# An antibody Fv against a bacterial acyl carrier protein

The binder covers a largely helical surface of a bacterial acyl carrier protein, where nonpolar side chains lie beside acidic ones and a short loop. Every structure and binding effect described here is a computed prediction, not a measurement.

Target sequence: MMSLEQVFANALGIELATVNDALAYNSIPQWDSVAHMGLIAQLEDAYGMLLDTDDIIDMSSVGKAREILAKYDVVL

Starting Fv: VH: EVQLVESGGGLVQPGGSLRLSCAASGFTYNYYTLHWVRQAPGKGLEWVASISSVTGRTSYADSVKGRFTISADTSKNTAYLQMNSLRAEDTAVYYCAREERFLLEINGVPHVEMRVYWGQGTLVTVSS VL: DIQMTQSPSSLSASVGDRVTITCRASQSIRSNLAWYQQKPGKAPKLLIYSASSLASGVPSRFSGSRSGTDFTLTISSLQPEDFATYYCQQYSTYPQTFGQGTKVEIK

Computed backbone of the complex, before any changes:
């Protein structure tokens, strides 16, 4: 299973070393609204689930993503 | 204007093969899932297979696993359903459906909008 | 696999009636539920997504709601163009699954 940080790095096209829990939507130009939906698709694929709308909206940072994925019984 | 057009349906004997095509035109948004959904005459809708434009991941209904293969050729804006070892119960109208999800802001409030576009369907008849 | 049990299988109604169709999921699908309308010889049309969000271009007389694993499509005042078959669909997990459909007929 790919790490959460590696999924973010791949989806956003950024270096793994720059990915930490504080990294946030719109805090870097690579994470905008279009990239967000690509990221969601990659998370859904990597962890075998489909996020509902509220969780897609609430996924405002890597730390939030960790919390949200726990709701879907994803063990990181 | 956006359009999906299925083709490749027809009459085939049990054990035969067909390849369906779903040609897309007019779309500018690249993050989508392409589905094949079928409907047997007089029956309800049945999901068959999906492919992600983002990851290429495929998923199949149990009834078609090992016999059907979904694929996409992005240079032709076309998805395919290769159907092998066809059976009478595969007789149906086959639709392609393109699911798109958008993150939007309306008056500063984020929303996710879903749009699903459908083709007209193509009939597959599996009969002796 | 998640089974979607839709009821009723059919109903008869008059123009102006309030119509309610229900779907029950065999396990939690959160809000990953869509409603489709289909007329004979036509492809399905998305009405509702995310259990309660109205699709673009769909009249406001259509609404959706969720209570746990029970989902409801309501047509507040049935119009002549609303006589069709309606399907719910869960998209929470693969395989995605549809309810068996509800045919809404005149009278």
């Amino acid at each position: 299973m790919m790490s959460l940080e590696q999924v973010f790095a791949n989806a956003l096209g950024i270096e793994l070393a720059t990915v930490n829990d504080a990294l946030a939507y719109n805090s870097i130009p690579q994470w905008d609204s279009v990239a967000h939906m690509g990221l969601i698709a990659q998370l859904e694929d990597a962890y075998g689930m489909l996020l509902d709308t509220d969780d897609i909206i609430d996924m405002s940072s890597v730390g939030k993503a960790r919390e949200i994925l726990a709701k879907y019984d994803v063990v990181l | 204007e956006v359009q999906l057009v299925e083709s490749g349906g027809g009459l085939v004997q049990p054990g035969g093969s067909l390849r369906l095509s779903c040609a897309a035109s007019g779309f500018t948004y690249n993050y989508y899932t392409l589905h094949w959904v079928r409907q047997a005459p007089g029956k309800g809708l049945e999901w068959v297979a999906s492919i992600s434009s983002v990851t290429g991941r495929t998923s199949y209904a149990d009834s078609v696993k090992g016999r059907f293969t979904i694929s996409a050729d992005t240079s032709k804006n076309t998805a395919y359903l290769q159907m092998n070892s066809l059976r009478a119960e595969d007789t149906a109208v086959y639709y392609c459906a393109r699911e798109e999800r958008f993150l939007l802001e309306i008056n500063g409030v984020p929303h996710v909008e879903m749009r699903v576009y459908w083709g007209q369907g193509t009939l597959v008849t599996v009969s002796s | 696999d998640i089974q979607m049990t839709q009821s009723p299988s059919s109903l008869s109604a008059s123009v102006g009636d309030r119509v309610t169709i229900t779907c029950r999921a065999s396990q939690s699908i959160r809000s990953n539920l869509a409603w489709y309308q289909q007329k004979p010889g036509k492809a399905p049309k998305l009405l509702i997504y995310s259990a309660s969000s109205l699709a673009s271009g769909v009249p406001s007389r259509f609404s959706g709601s969720r209570s746990g694993t029970d989902f409801t499509l309501t047509i507040s005042s049935l119009q002549p163009e609303d006589f069709a078959t309606y399907y719910c669909q869960q998209y929470s997990t693969y395989p995605q699954t549809f309810g068996q459909g509800t045919k809404v007929e005149i009278k």

Binder residues carry HC (heavy chain) or LC (light chain), and unmarked residues are the target's. Numbering is sequential along each chain. Each mutant is made from and compared with the current lead, the best design so far.

## The Ser33–Asp45 helix and Thr53

What does HC Ser52Arg + HC Pro110Leu + LC Thr93Ser do to the starting design? The mutant is predicted to bind better and becomes the current lead. In CDR-H2, HC Ser52 has no stable contact, whereas arginine forms salt bridges with Glu44 and Asp45, packs against Ala41 and Asp45, and hydrogen-bonds to the Ala41 backbone. HC Leu110 rests on Ile57 as proline does, and LC position 93 still only grazes Leu50. A long cation suits the acidic pair and plausibly helps, though no replacement is isolated.

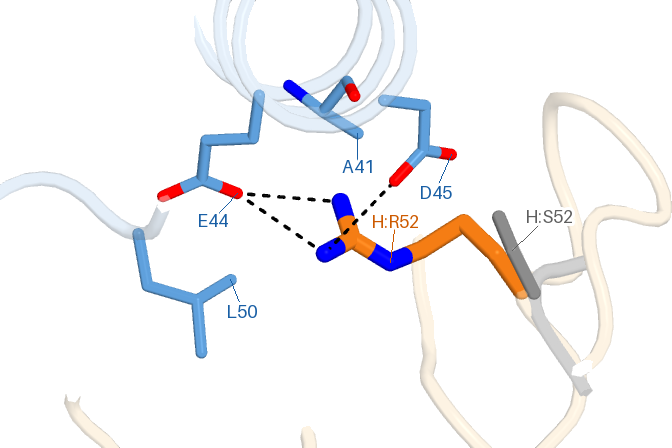
HC Ser52Arg beside Ala41, Glu44, Asp45 and Leu50, with the old side chain gray, the new one orange and target residues blue. The close-ups each come from a single predicted structure, whose polar contacts are dashed; the description keeps to bonds found in a majority of the models.

How does LC Ser50Thr fare in CDR-L2? Predicted binding is worse, and serine stays. Threonine keeps the hydrogen bond to Thr53 and adds packing there, while HC Arg52 loses its bond to the Ala41 backbone. These contacts do not clearly explain the decline.

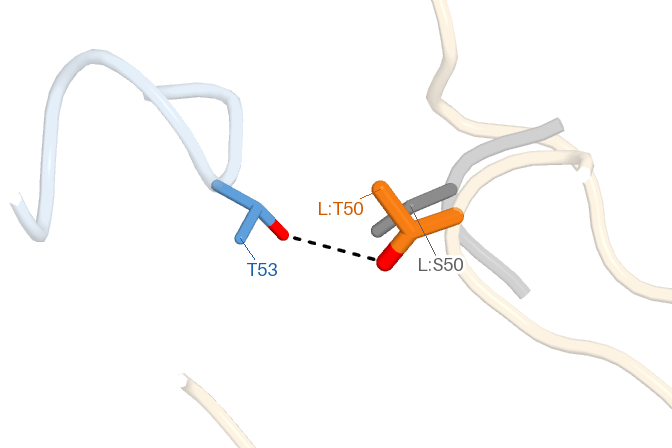
LC Ser50Thr next to Thr53.

What follows from HC Tyr31Leu in CDR-H1? This mutant is predicted to bind better and takes over as the current lead. Tyrosine lies against Val34 and Gly38, and leucine reaches Met37 as well. It probably fits this nonpolar stretch better, even though HC Arg52 loses its backbone hydrogen bond and HC Val54 leaves Ala41 and Gln42.

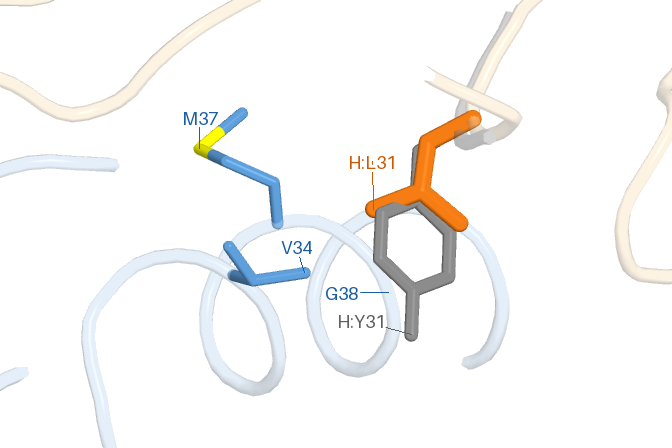
HC Tyr31Leu with Val34, Met37 and Gly38.

## Asp45 and the Leu50 loop

Does HC Arg57His matter in CDR-H2? Predicted binding is about the same, so the current lead stands. Arginine packs against Asp45 and hydrogen-bonds to its backbone, while histidine keeps only the packing. That bond seems to contribute little.

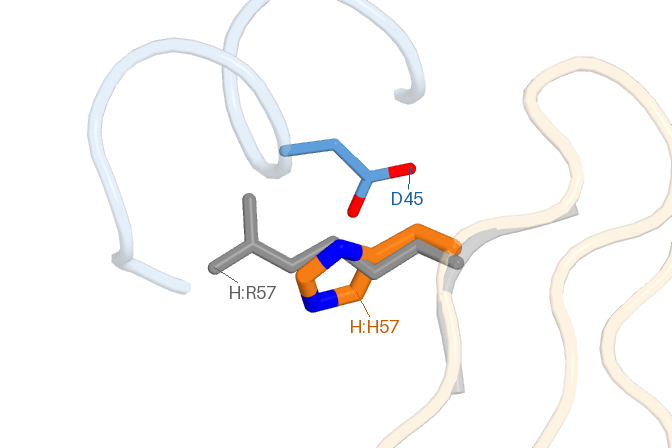
HC Arg57His beside Asp45.

What about HC Arg57Lys + LC Asn32Phe? The pair is predicted to bind better, and both replacements are carried forward. Lysine, like histidine, keeps only the Asp45 packing. In CDR-L1, position 32 trades asparagine's contact with Asp52 for a phenyl ring against Leu50, a natural nonpolar match.

Elsewhere, HC Tyr29 meets Val34, HC Arg52 regains its backbone bond and HC Val54 returns to Gln42. LC Arg30 stops packing against Asp52 and Tyr72, and LC Ser50 loses its bond to Thr53. The ring may be the useful change, but the two effects are not separated.

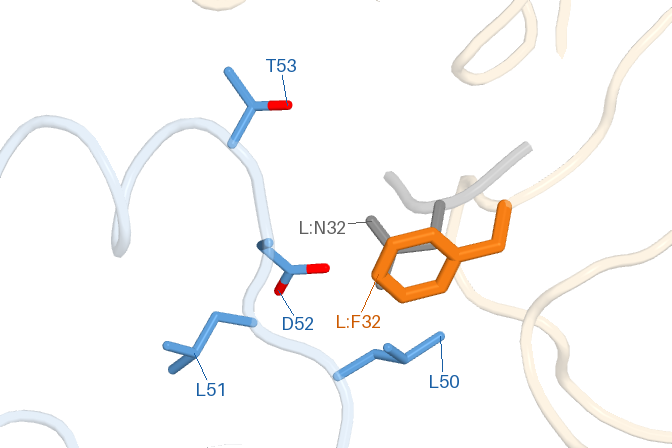
LC Asn32Phe beside Leu50, Leu51, Asp52 and Thr53.

## Met37 and the surrounding surface

How does the isomer swap HC Leu103Ile turn out in CDR-H3? It is predicted to bind worse and is dropped. Leucine touches Tyr25, Ser33, His36 and Met37, but isoleucine keeps only the last two. Isoleucine branches closer to the backbone, so shape appears to matter here beyond hydrophobicity.

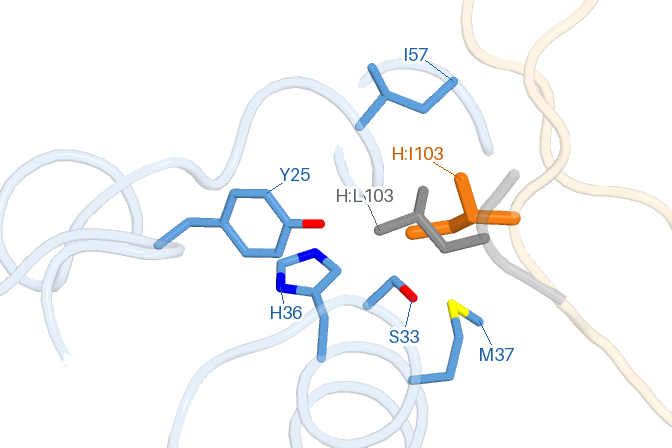
HC Leu103Ile among Tyr25, Ser33, His36, Met37 and Ile57.

What happens with HC Leu31Gly + HC Leu110Pro + LC Phe32Asn? The prediction is for worse binding, leaving the current lead in place. Glycine has no side chain to cover Val34, Met37 and Gly38, while proline still meets Ile57. Asparagine exchanges packing on Leu50 for a bond to its backbone and contact with Asp52. Several earlier LC contacts return, but HC Tyr29 leaves Val34, and HC Arg52 and LC Arg30 lose backbone bonds. Lost nonpolar packing is a likely cause, though no single replacement can be blamed.

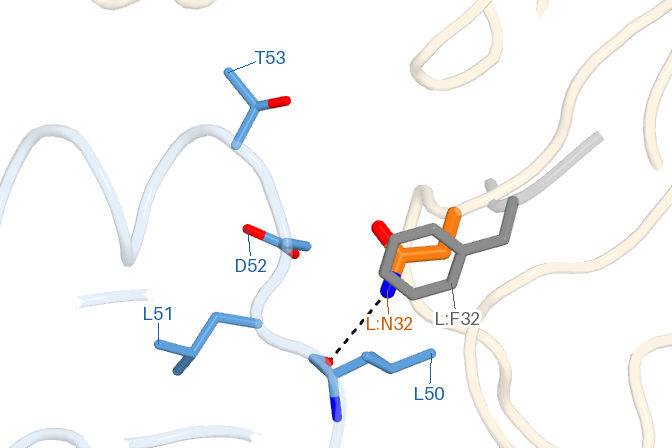
LC Phe32Asn with Leu50, Leu51, Asp52 and Thr53.

Where does HC Leu103Tyr + LC Ser50Thr lead? This mutant is predicted to bind far worse and is set aside. Tyrosine keeps Met37 and reaches Ile56 but gives up Tyr25, Ser33 and His36. LC position 50 only brushes Thr53 either way. HC Tyr29 and HC Leu31 both leave Val34, suggesting that the bulky, hydroxyl-bearing ring disturbs the fit. The threonine, already unfavorable alone, may share responsibility.

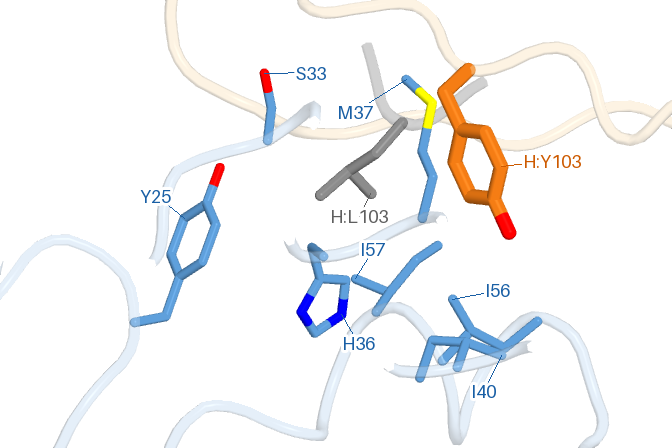
HC Leu103Tyr among Tyr25, Ser33, His36, Met37, Ile40, Ile56 and Ile57.

What does one more carbon do in HC Val112Ile? Predicted binding hardly changes, and valine remains. Both CDR-H3 side chains pack against Thr53, Ile56 and Ile57, and isoleucine adds Met37. The patch seems to accept either.

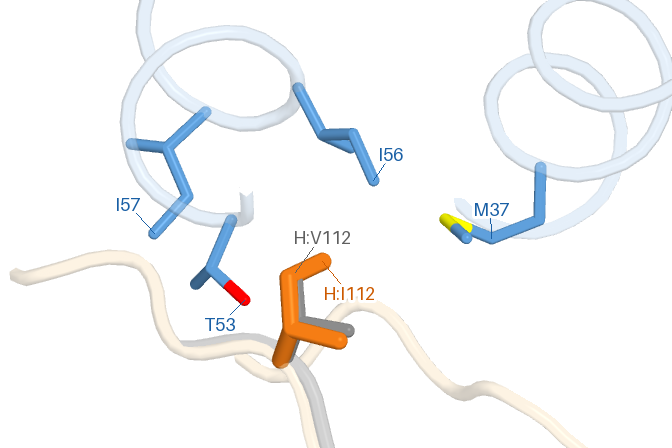
HC Val112Ile with Met37, Thr53, Ile56 and Ile57.

How does HC Arg52Asn + HC Leu103Phe + LC Phe32Asn compare? It is predicted to bind worse and is not kept. HC Asn52, short and neutral, gives up both salt bridges and the backbone bond, and scarcely reaches Ala41. HC Phe103 keeps leucine's partners and adds Ile57. LC Asn32 only skims Leu50 through Thr53, and LC Arg30 loses its salt bridge with Asp52. Lost charge pairing could contribute, but the three effects are entangled.

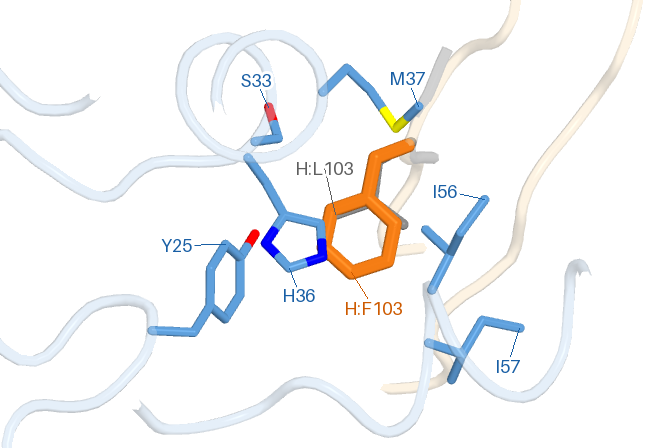
HC Leu103Phe among Tyr25, Ser33, His36, Met37, Ile56 and Ile57.

## Ile57, Val34 and their neighbors

What is the effect of HC Leu110Phe in CDR-H3? The two are predicted to bind about equally, so leucine stays. The ring keeps Ile57 and also reaches Tyr25. There seems to be room for a larger nonpolar group, but little reward.

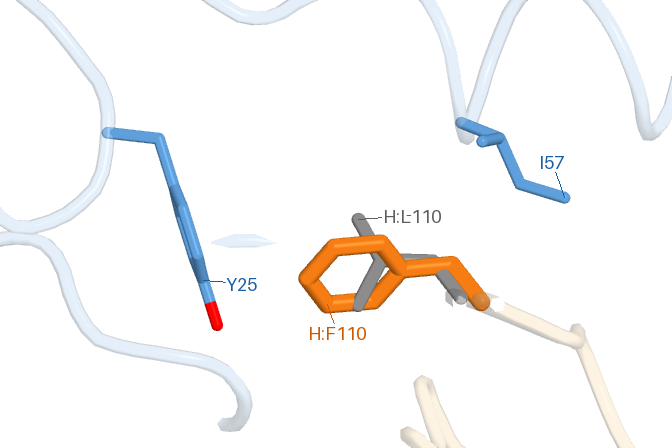
HC Leu110Phe near Tyr25 and Ile57.

And HC Leu110Arg + LC Arg30Tyr? Binding is predicted to be worse, and neither is kept. HC Arg110 still packs against Ile57 and adds a bond to its backbone. In CDR-L1, tyrosine makes no lasting contact, forfeiting arginine's salt bridge with Asp52 and bond to the Leu50 backbone. HC Arg101 also leaves Met37. The lost LC interactions may be the cost, as may placing a charge beside nonpolar Ile57.

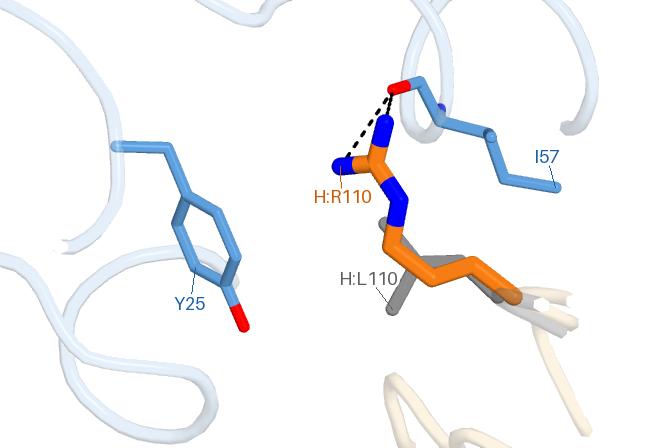
HC Leu110Arg near Tyr25 and Ile57.

What comes of HC Tyr29Asn + LC Tyr91Lys? This pair is predicted to bind worse, so the current lead holds. In CDR-H1, the smaller asparagine loses tyrosine's contact with Val34. In CDR-L3, either side chain merely grazes Leu50. HC Leu31 also leaves Val34, HC Arg52 stops packing against Ala41, and LC Arg30 loses its salt bridge. The losses are scattered and cannot be assigned to either replacement.

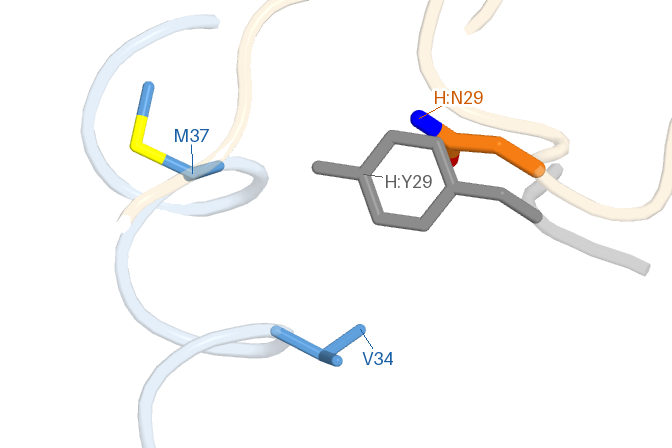
HC Tyr29Asn near Val34 and Met37.

What does HC Leu103Phe do alone? It is predicted to bind worse, and leucine is retained. The ring keeps all of leucine's partners and adds Ile57, while HC Val54 gains Ala41, so the contacts do not explain the result. Taken with isoleucine and tyrosine, it suggests a site that prefers leucine's particular shape.

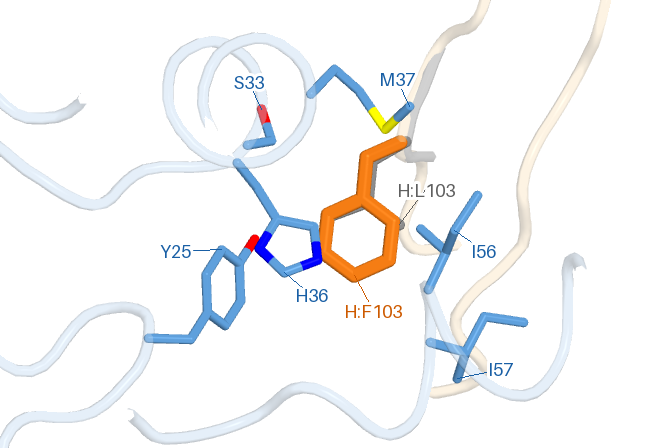
HC Leu103Phe with Tyr25, Ser33, His36, Met37, Ile56 and Ile57.

How does HC Tyr29Asn + HC Leu31Phe + HC Arg101His fare? Predicted binding is roughly level, and the current lead is unchanged. Asparagine again leaves Val34, and phenylalanine keeps Val34 and Gly38 but not Met37. In CDR-H3, histidine loses arginine's salt bridge with Glu44 and only brushes Met37. The contacts do not show why these losses are tolerated, but none appears indispensable in this combination.

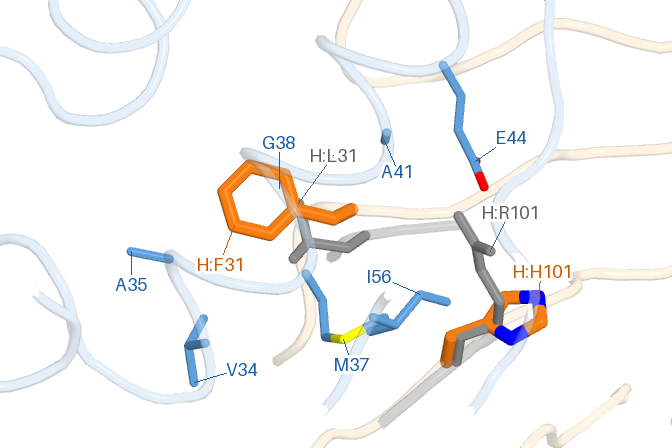
HC Leu31Phe + HC Arg101His with Val34, Ala35, Met37, Gly38, Ala41, Glu44 and Ile56.

## The whole interface

The best design is the fifth mutant, carrying HC Tyr31Leu + HC Ser52Arg + HC Arg57Lys + HC Pro110Leu + LC Asn32Phe + LC Thr93Ser. It is predicted to bind far better than the start, and its interface is modelled with confidence.

Final Fv: VH: EVQLVESGGGLVQPGGSLRLSCAASGFTYNLYTLHWVRQAPGKGLEWVASIRSVTGKTSYADSVKGRFTISADTSKNTAYLQMNSLRAEDTAVYYCAREERFLLEINGVLHVEMRVYWGQGTLVTVSS VL: DIQMTQSPSSLSASVGDRVTITCRASQSIRSFLAWYQQKPGKAPKLLIYSASSLASGVPSRFSGSRSGTDFTLTISSLQPEDFATYYCQQYSSYPQTFGQGTKVEIK

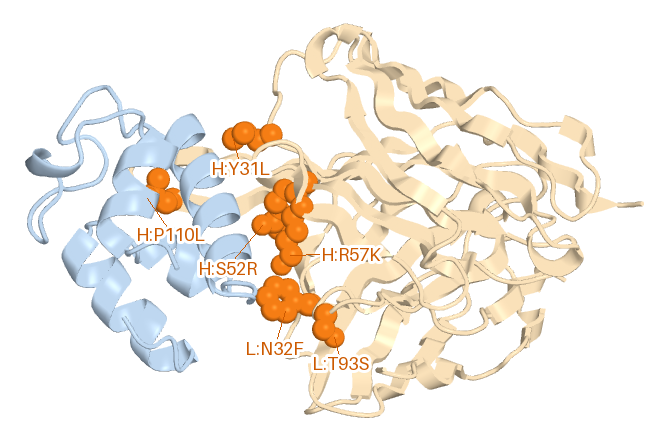
The final complex, with the target pale blue, the binder pale orange and side chains that differ from the start as orange spheres.

The predictions favor well-fitted nonpolar side chains around Met37. The clearest cases are HC Leu103, against Tyr25, Ser33, His36 and Met37, and HC Leu31, over Val34, Met37 and Gly38. The Ile57 patch is more permissive, taking leucine or phenylalanine at HC 110 and valine or isoleucine at HC 112.

On evidence from combined replacements, they also favor HC Arg52 at Glu44 and Asp45, LC Arg30 at Asp52, and LC Phe32 against Leu50. HC 57 and HC 101 seem less demanding.

The predictions argue against isoleucine or aromatic rings at HC 103, threonine at LC 50 and, less certainly, glycine at HC 31. They also warn against adding bulk merely to touch more of the target, since extra contacts often bring no predicted gain.